Biochemist: The target is an ANR family transcriptional regulator: MNSTTPRTQRRRQPPLEVNQSLIEKLNGFVESARKGEQDADYEYAIRMWRFAIQIVEQLSHREAEKRVPYYLNRIDFCEKMVKRGKRS

The starting binder is a nanobody: DVQLVESGGGLVQPGGSLRLSCAASGFTFRIKQMGWFRQAPGKEREFIGAIYVKYGITYYAVSEKGRFTISRDNSKNTLYLQMNSLRPEDTAVYYCAAGEEYGGARRSGNYDYWGQGTLVTVSS

This is the structural model for those sequences.
Amino acid sequence: MNSTTPRTQRRRQPPLEVNQSLIEKLNGFVESARKGEQDADYEYAIRMWRFAIQIVEQLSHREAEKRVPYYLNRIDFCEKMVKRGKRS
Amino acid sequence: DVQLVESGGGLVQPGGSLRLSCAASGFTFRIKQMGWFRQAPGKEREFIGAIYVKYGITYYAVSEKGRFTISRDNSKNTLYLQMNSLRPEDTAVYYCAAGEEYGGARRSGNYDYWGQGTLVTVSS
């Protein structure tokens, strides 16, 4: 008699698959932030850098410590550029 | 909301040291960064340094040249400013600030909460 046991093992998502999804989101936000900077859309770029920080914090504390200083430097740069634009 | 109370200001001789404290209370889980600013009479508010709370990453104004150190006691939600080799030009009201957003630590506009300030006077 065939078992009707569900194939739940194939449908489970191991932690590696969750990390891969977060990595893809991180890369997407970083790419969008860089595009915003390239397009001089600095307010958009700031929002994307902030999302990148949120995602890397979900990946791991260690990865966040490596990457967040760079993301914060980009936000600081973009903030300066927004201030220049408002003067004009 | 978040409340910030600075303490530790006072009169100190040139070359002396002083440690300022900033106690945070209320909804402190919202704080992403904390900073120290100062304002001398007749001058604009000046950034001293800041810390990204979760990871302890610090930023300093270039002008401080290592005389000032920022640290934080997570268990007490207290930010510190250690000031060494004090000079008369360090005389100012010192402010603690806290922000709910990441980044832009040098700009006062990126901080949502401010303390009342504590006076530091450096005089012989």

Structural biologist: All the structures and binding outcomes we discuss are computed, not measured.

Biochemist: Numbering each chain sequentially, what would you expect from R106D in the binder's CDR3 loop?

Structural biologist: Arg106 has no contacts I can assign, because the starting design has no reliable placement on the target. Expect roughly unchanged binding. The Asp106 variant cannot be placed either, so this charge reversal says little about the position. The starting design remains our reference.

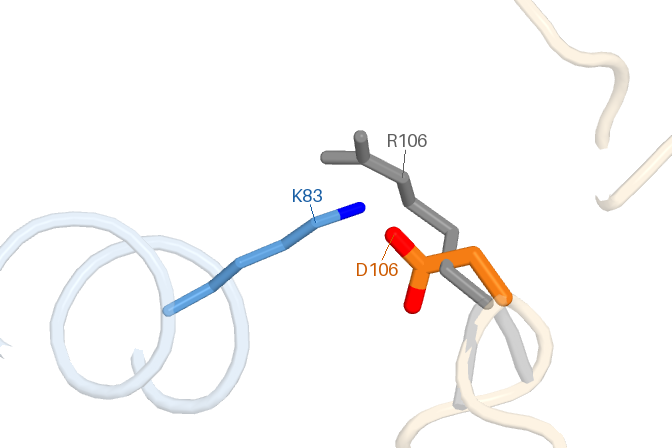
R106D near target Lys83, with the old binder laid onto the new pose; the old side chain is gray, the new one orange and target residues blue. The close-ups each come from a single predicted structure, whose polar contacts are dashed; the description keeps to bonds found in a majority of the models.

Biochemist: Does I57A, in CDR2, improve complementarity with the target?

Structural biologist: Ile57's partners are likewise unknown. Yes, predicted binding improves. The binder now adopts a defined pose, with Ala57 just grazing target Leu72. The bulkier isoleucine may have obstructed this approach. This variant becomes the reference.

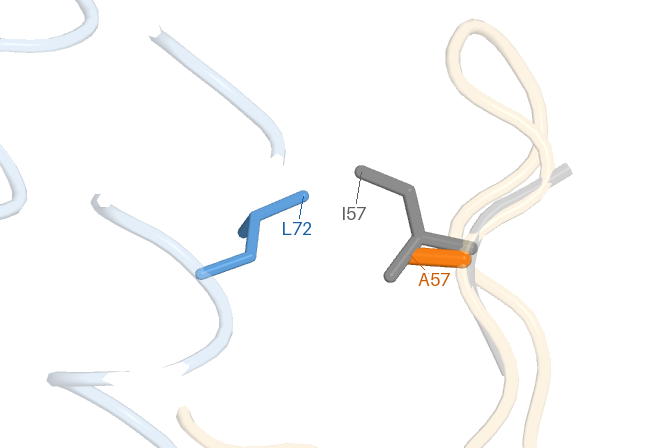
I57A beside target Leu72, with the old binder laid onto the new pose.

Biochemist: Does R106Y compromise binding relative to that reference?

Structural biologist: Arg106 now forms a salt bridge with target Asp76 and a backbone hydrogen bond to Glu79, and rests against Glu79 and the like-charged Lys80. Yes, predicted binding is severely compromised. The variant has no dependable pose. Tyrosine cannot replace the salt bridge, which probably outweighs any repulsion from the lysine.

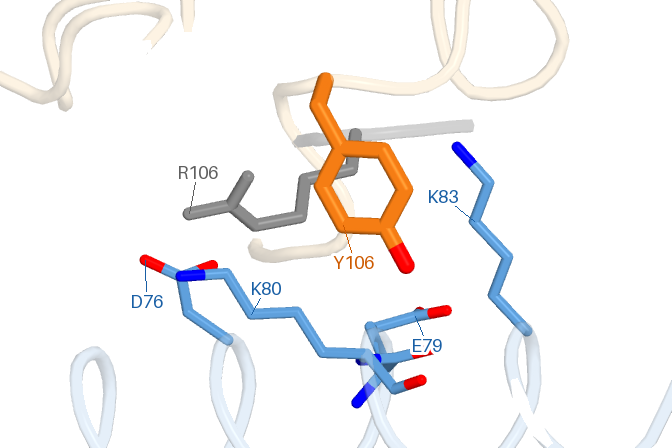
R106Y with target Asp76, Glu79, Lys80 and Lys83.

Biochemist: Explain what R107P, next along CDR3, does to binding.

Structural biologist: Arg107 makes a salt bridge with target Glu43 and a backbone hydrogen bond to Glu79. The substitution greatly impairs modelled binding, and no clear pose remains. Proline removes both the positive charge and the backbone NH while restricting the loop, and any of these could contribute.

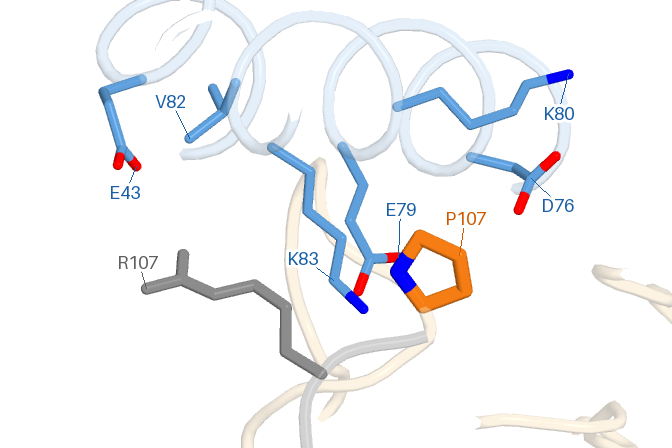
R107P laid onto the reference pose, with target residues including Glu43 and Glu79.

Biochemist: What is the expected outcome of R107Y relative to the reference?

Structural biologist: This replaces the same arginine, partner to target Glu43 and Glu79. Binding is predicted to be heavily impaired, with no trustworthy placement. Tyrosine keeps a backbone NH and a large side chain, so the missing charge looks like the shared problem.

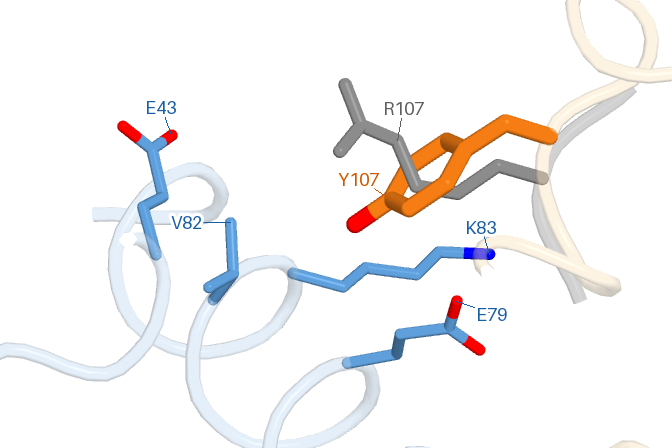
R107Y with target Glu43, Glu79, Val82 and Lys83.

Biochemist: Does Y55M, in CDR2, reduce the binder's hold on the target?

Structural biologist: Tyr55 hydrogen-bonds to target Glu57 and lies against it, Ala64, Glu65, Val68 and Leu72. Yes, the predicted hold is much reduced, and the pose becomes uncertain. Methionine is hydrophobic but lacks the hydroxyl and flat ring that seem to suit this helical surface.

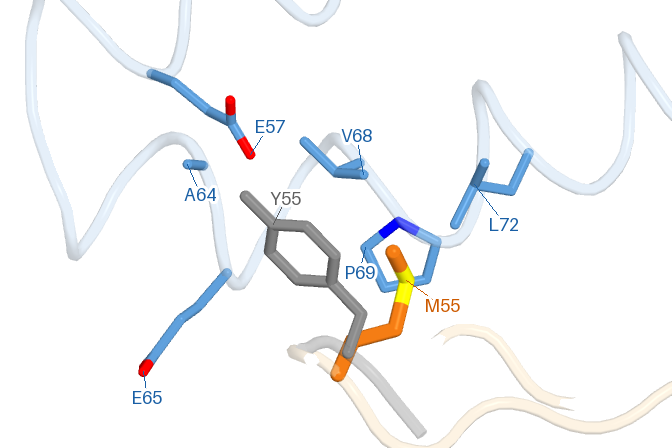
Y55M laid onto the reference pose, near target Glu57, Glu65, Val68 and Leu72.

Biochemist: What would you expect if the binder carried R107N?

Structural biologist: The reference still has Arg107 pairing with target Glu43 and bonding through its backbone to Glu79. Expect weaker binding, though the drop is smaller than with proline or tyrosine. Again no reliable pose emerges. Asparagine is polar but neutral, suggesting that hydrogen-bonding ability cannot replace arginine's charge and reach.

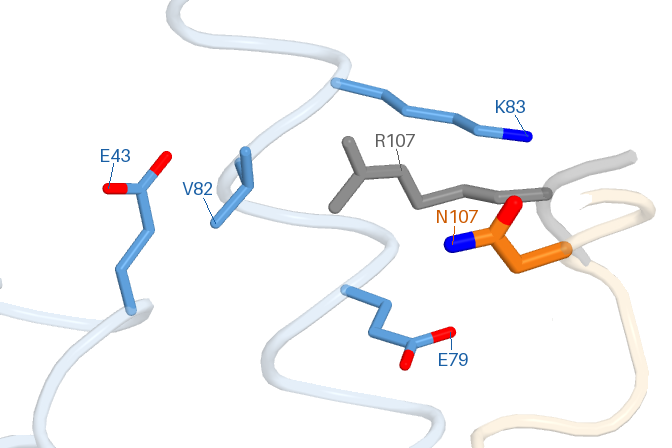
R107N with target Glu43, Glu79, Val82 and Lys83.

Biochemist: Does Y55L improve the fit at the interface?

Structural biologist: Tyr55 bonds to target Glu57 and covers the patch around Val68. No, computed binding worsens sharply, and the variant cannot be placed with confidence. Leucine fares like methionine, so hydrophobicity alone appears insufficient here.

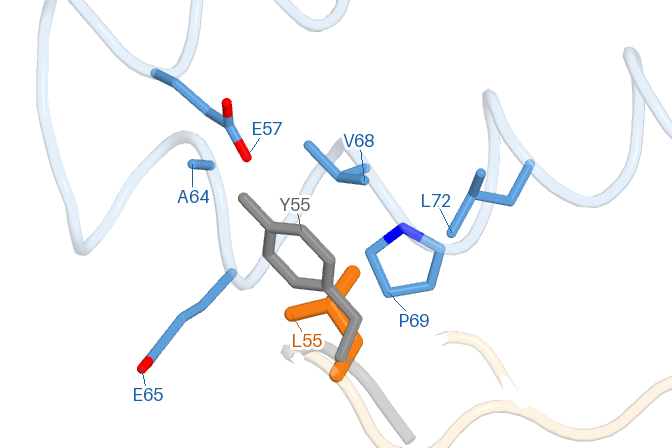
Y55L laid onto the reference pose, near target Glu57, Glu65, Val68 and Leu72.

Biochemist: Does A105L, in CDR3, compromise binding?

Structural biologist: Ala105 contributes a backbone hydrogen bond to target Glu79. Yes, the substitution compromises predicted binding. Without a settled pose I can only infer the cause, but leucine's longer, branched side chain may be hard to accommodate so near the target helix. The reference still carries only I57A.

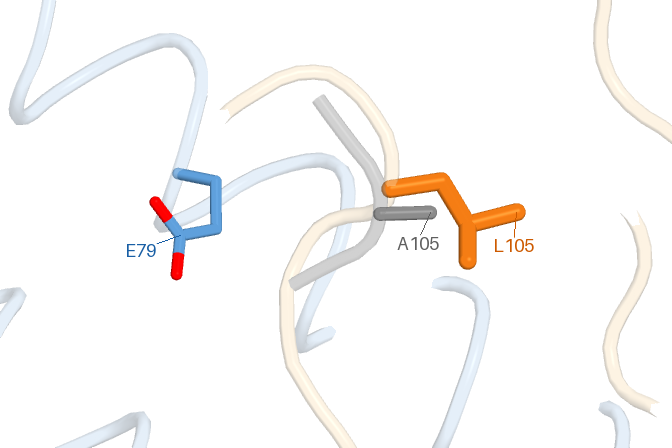
A105L beside target Glu79.

Biochemist: Explain what S108P does to binding.

Structural biologist: Ser108, in CDR3, has no persistent contact with the target. The substitution enhances predicted binding. Pro108 has no lasting contact either, and binder Gly103 loses its backbone hydrogen bond to target Arg50, so the contacts don't explain the gain. Proline may stiffen the loop in a useful shape. S108P joins I57A in the reference.

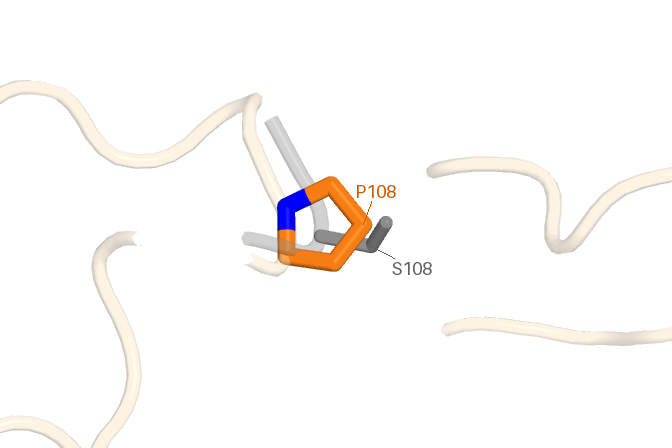
S108P, with no target residue close enough to be drawn.

Biochemist: What outcome is expected for A105P against this reference?

Structural biologist: Ala105 still makes its backbone hydrogen bond to target Glu79. Binding is predicted to be greatly improved. Pro105 gives up that bond and nestles against target Asp76. Binder Arg107 trades its backbone bond to Glu79 for a salt bridge and packing with that residue, and binder Tyr102 gains packing against target Glu57. Two packing contacts go: binder Tyr55 with target Leu72, and binder Arg106 with Glu79.

Unlike leucine, proline is compact and constrains the backbone, which may position the neighbouring side chains better. A105P is carried forward.

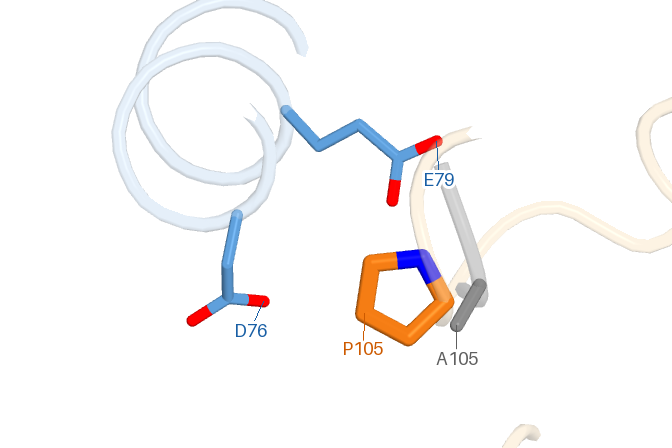
A105P with target Asp76 and Glu79.

Biochemist: Does Y55P loosen the binder's hold?

Structural biologist: In the updated reference, Tyr55 hydrogen-bonds to target Glu57 and leans on Glu65 and Val68. Yes, the modelled hold is far weaker, with no convincing pose. Like methionine and leucine, proline lacks the aromatic ring and hydroxyl, and it may also distort CDR2.

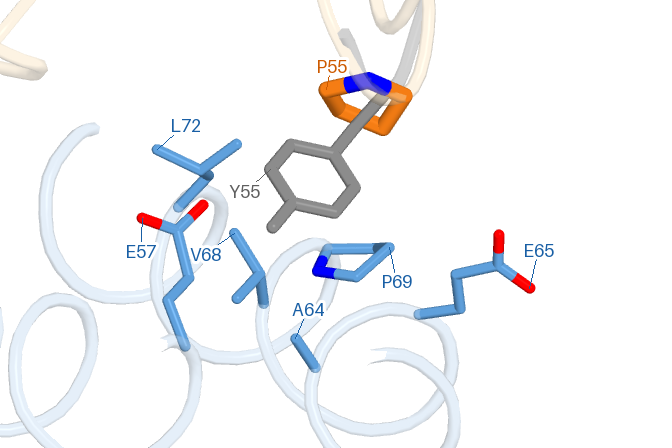
Y55P laid onto the reference pose, near target Glu57, Glu65 and Val68.

Biochemist: What would you expect from G104A, in CDR3?

Structural biologist: Gly104 only brushes target Ile75 and Glu79. Expect much weaker binding. The binder takes a different pose, with Ala104 lightly touching target Glu65 and Pro69. The reference arrangement may leave no room for a methyl group, or may need backbone angles that only glycine adopts easily.

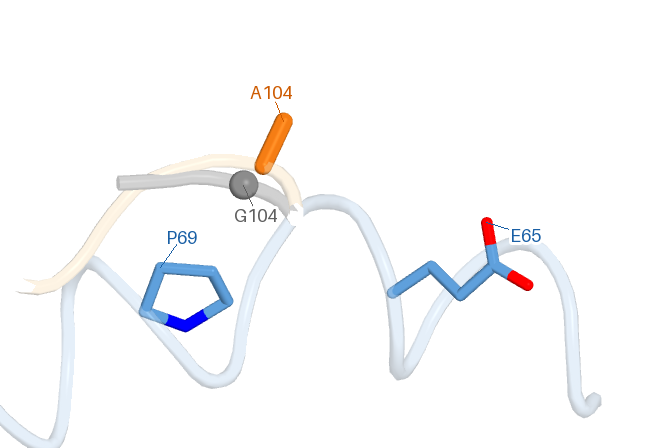
G104A near target Glu65 and Pro69, with the old binder laid onto the new pose.

Biochemist: Does Y52A, in CDR2, make the surfaces more complementary?

Structural biologist: Tyr52 sits against target Leu72. No, predicted binding worsens greatly. Ala52 hardly reaches that leucine. Binder Lys54 loses its salt bridge to target Glu57, and binder Tyr59 loses its hydrogen bonds to the side chain and backbone of target Asn73. New packing, of binder Tyr102 on Leu72 and binder Arg106 on target Asp76, does not compensate. The Tyr52 ring probably both covers a hydrophobic spot and supports the surrounding CDR2 contacts.

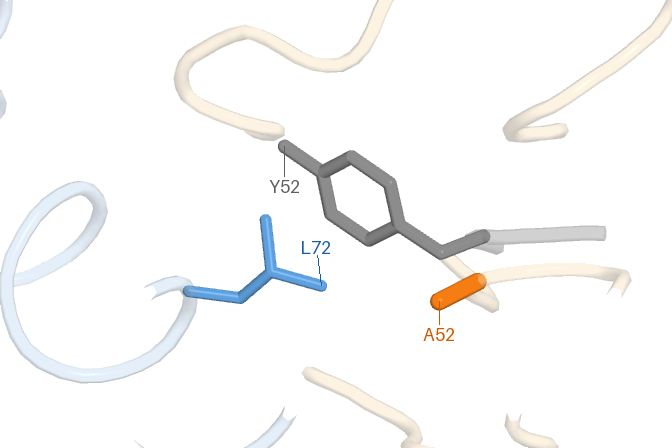
Y52A beside target Leu72.

Biochemist: With both CDR3 prolines now in the reference, does R106Y compromise binding?

Structural biologist: Arg106 retains its salt bridge with target Asp76, its backbone bond to Glu79 and its contact with Lys80. Yes, computed binding is again badly compromised, and the pose is unresolved. The pairing with Asp76 seems to matter in this version of the loop too.

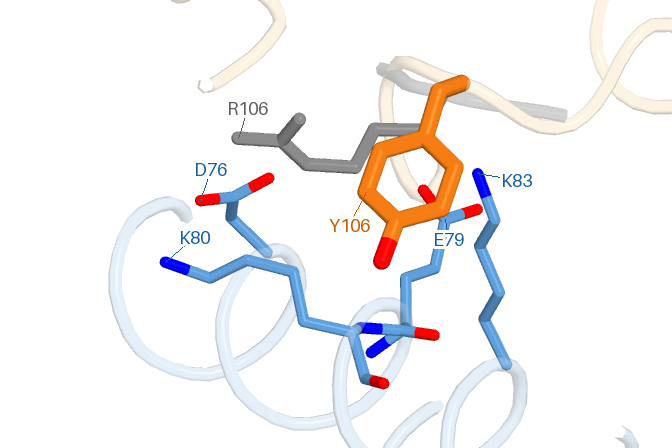
R106Y laid onto the reference pose, with target Asp76, Glu79, Lys80 and Lys83.

Biochemist: Explain what G103L, in CDR3, does to binding.

Structural biologist: Gly103 makes only glancing contact with target Arg50 and Ile75. The substitution impairs predicted binding. Leu103 presses against Arg50, and binder Arg107 regains its backbone hydrogen bond to target Glu79, so the contacts don't account for the decline. Losing glycine's conformational freedom may strain the loop.

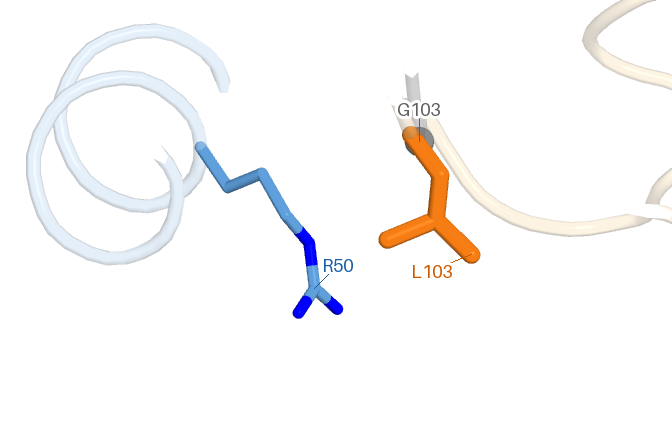
G103L beside target Arg50.

Biochemist: Which design ranks highest overall?

Structural biologist: The one combining I57A, A105P and S108P. It has a confidently modelled interface and is predicted to bind far better than the start: DVQLVESGGGLVQPGGSLRLSCAASGFTFRIKQMGWFRQAPGKEREFIGAIYVKYGATYYAVSEKGRFTISRDNSKNTLYLQMNSLRPEDTAVYYCAAGEEYGGPRRPGNYDYWGQGTLVTVSS

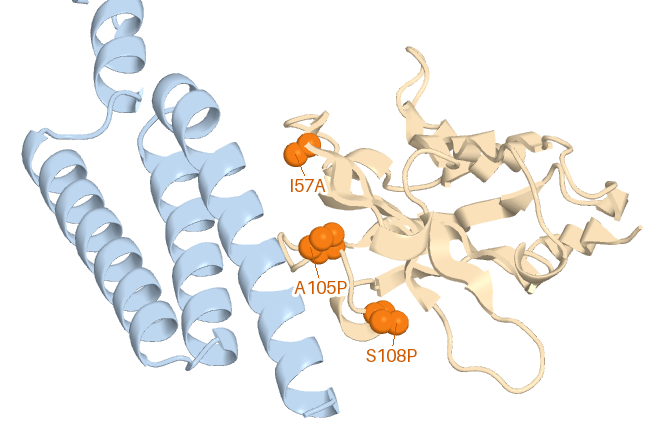
The whole final complex, with the target pale blue, the binder pale orange and the side chains of Ala57, Pro105 and Pro108 as orange spheres.

Biochemist: So what does this target want from a binder?

Structural biologist: The predictions favor positive charge facing its acidic helical surface: binder Arg106 for target Asp76, Arg107 for Glu43 and Glu79, and Lys54 for Glu57. They also favor tyrosines in CDR2, with binder Tyr52 covering target Leu72, and Tyr55 bonding to Glu57 while resting on Glu65 and Val68.

Binder Tyr59 adds contacts with target Leu72, Asn73 and Asp76, binder Tyr102 with target Arg50, Ile53 and Glu57, and binder Asn110 with target Glu79. These binder positions and Lys54 have no variants of their own, so their side-chain preferences are less certain.

Around those contacts, the predictions favor a small alanine at binder position 57, glycines at 103 and 104, and prolines at 105 and 108, probably for fit and loop shape. They disfavor neutral replacements for either arginine, nonaromatic replacements for Tyr52 or Tyr55, leucine at 103 or 105, and even an added methyl group at 104.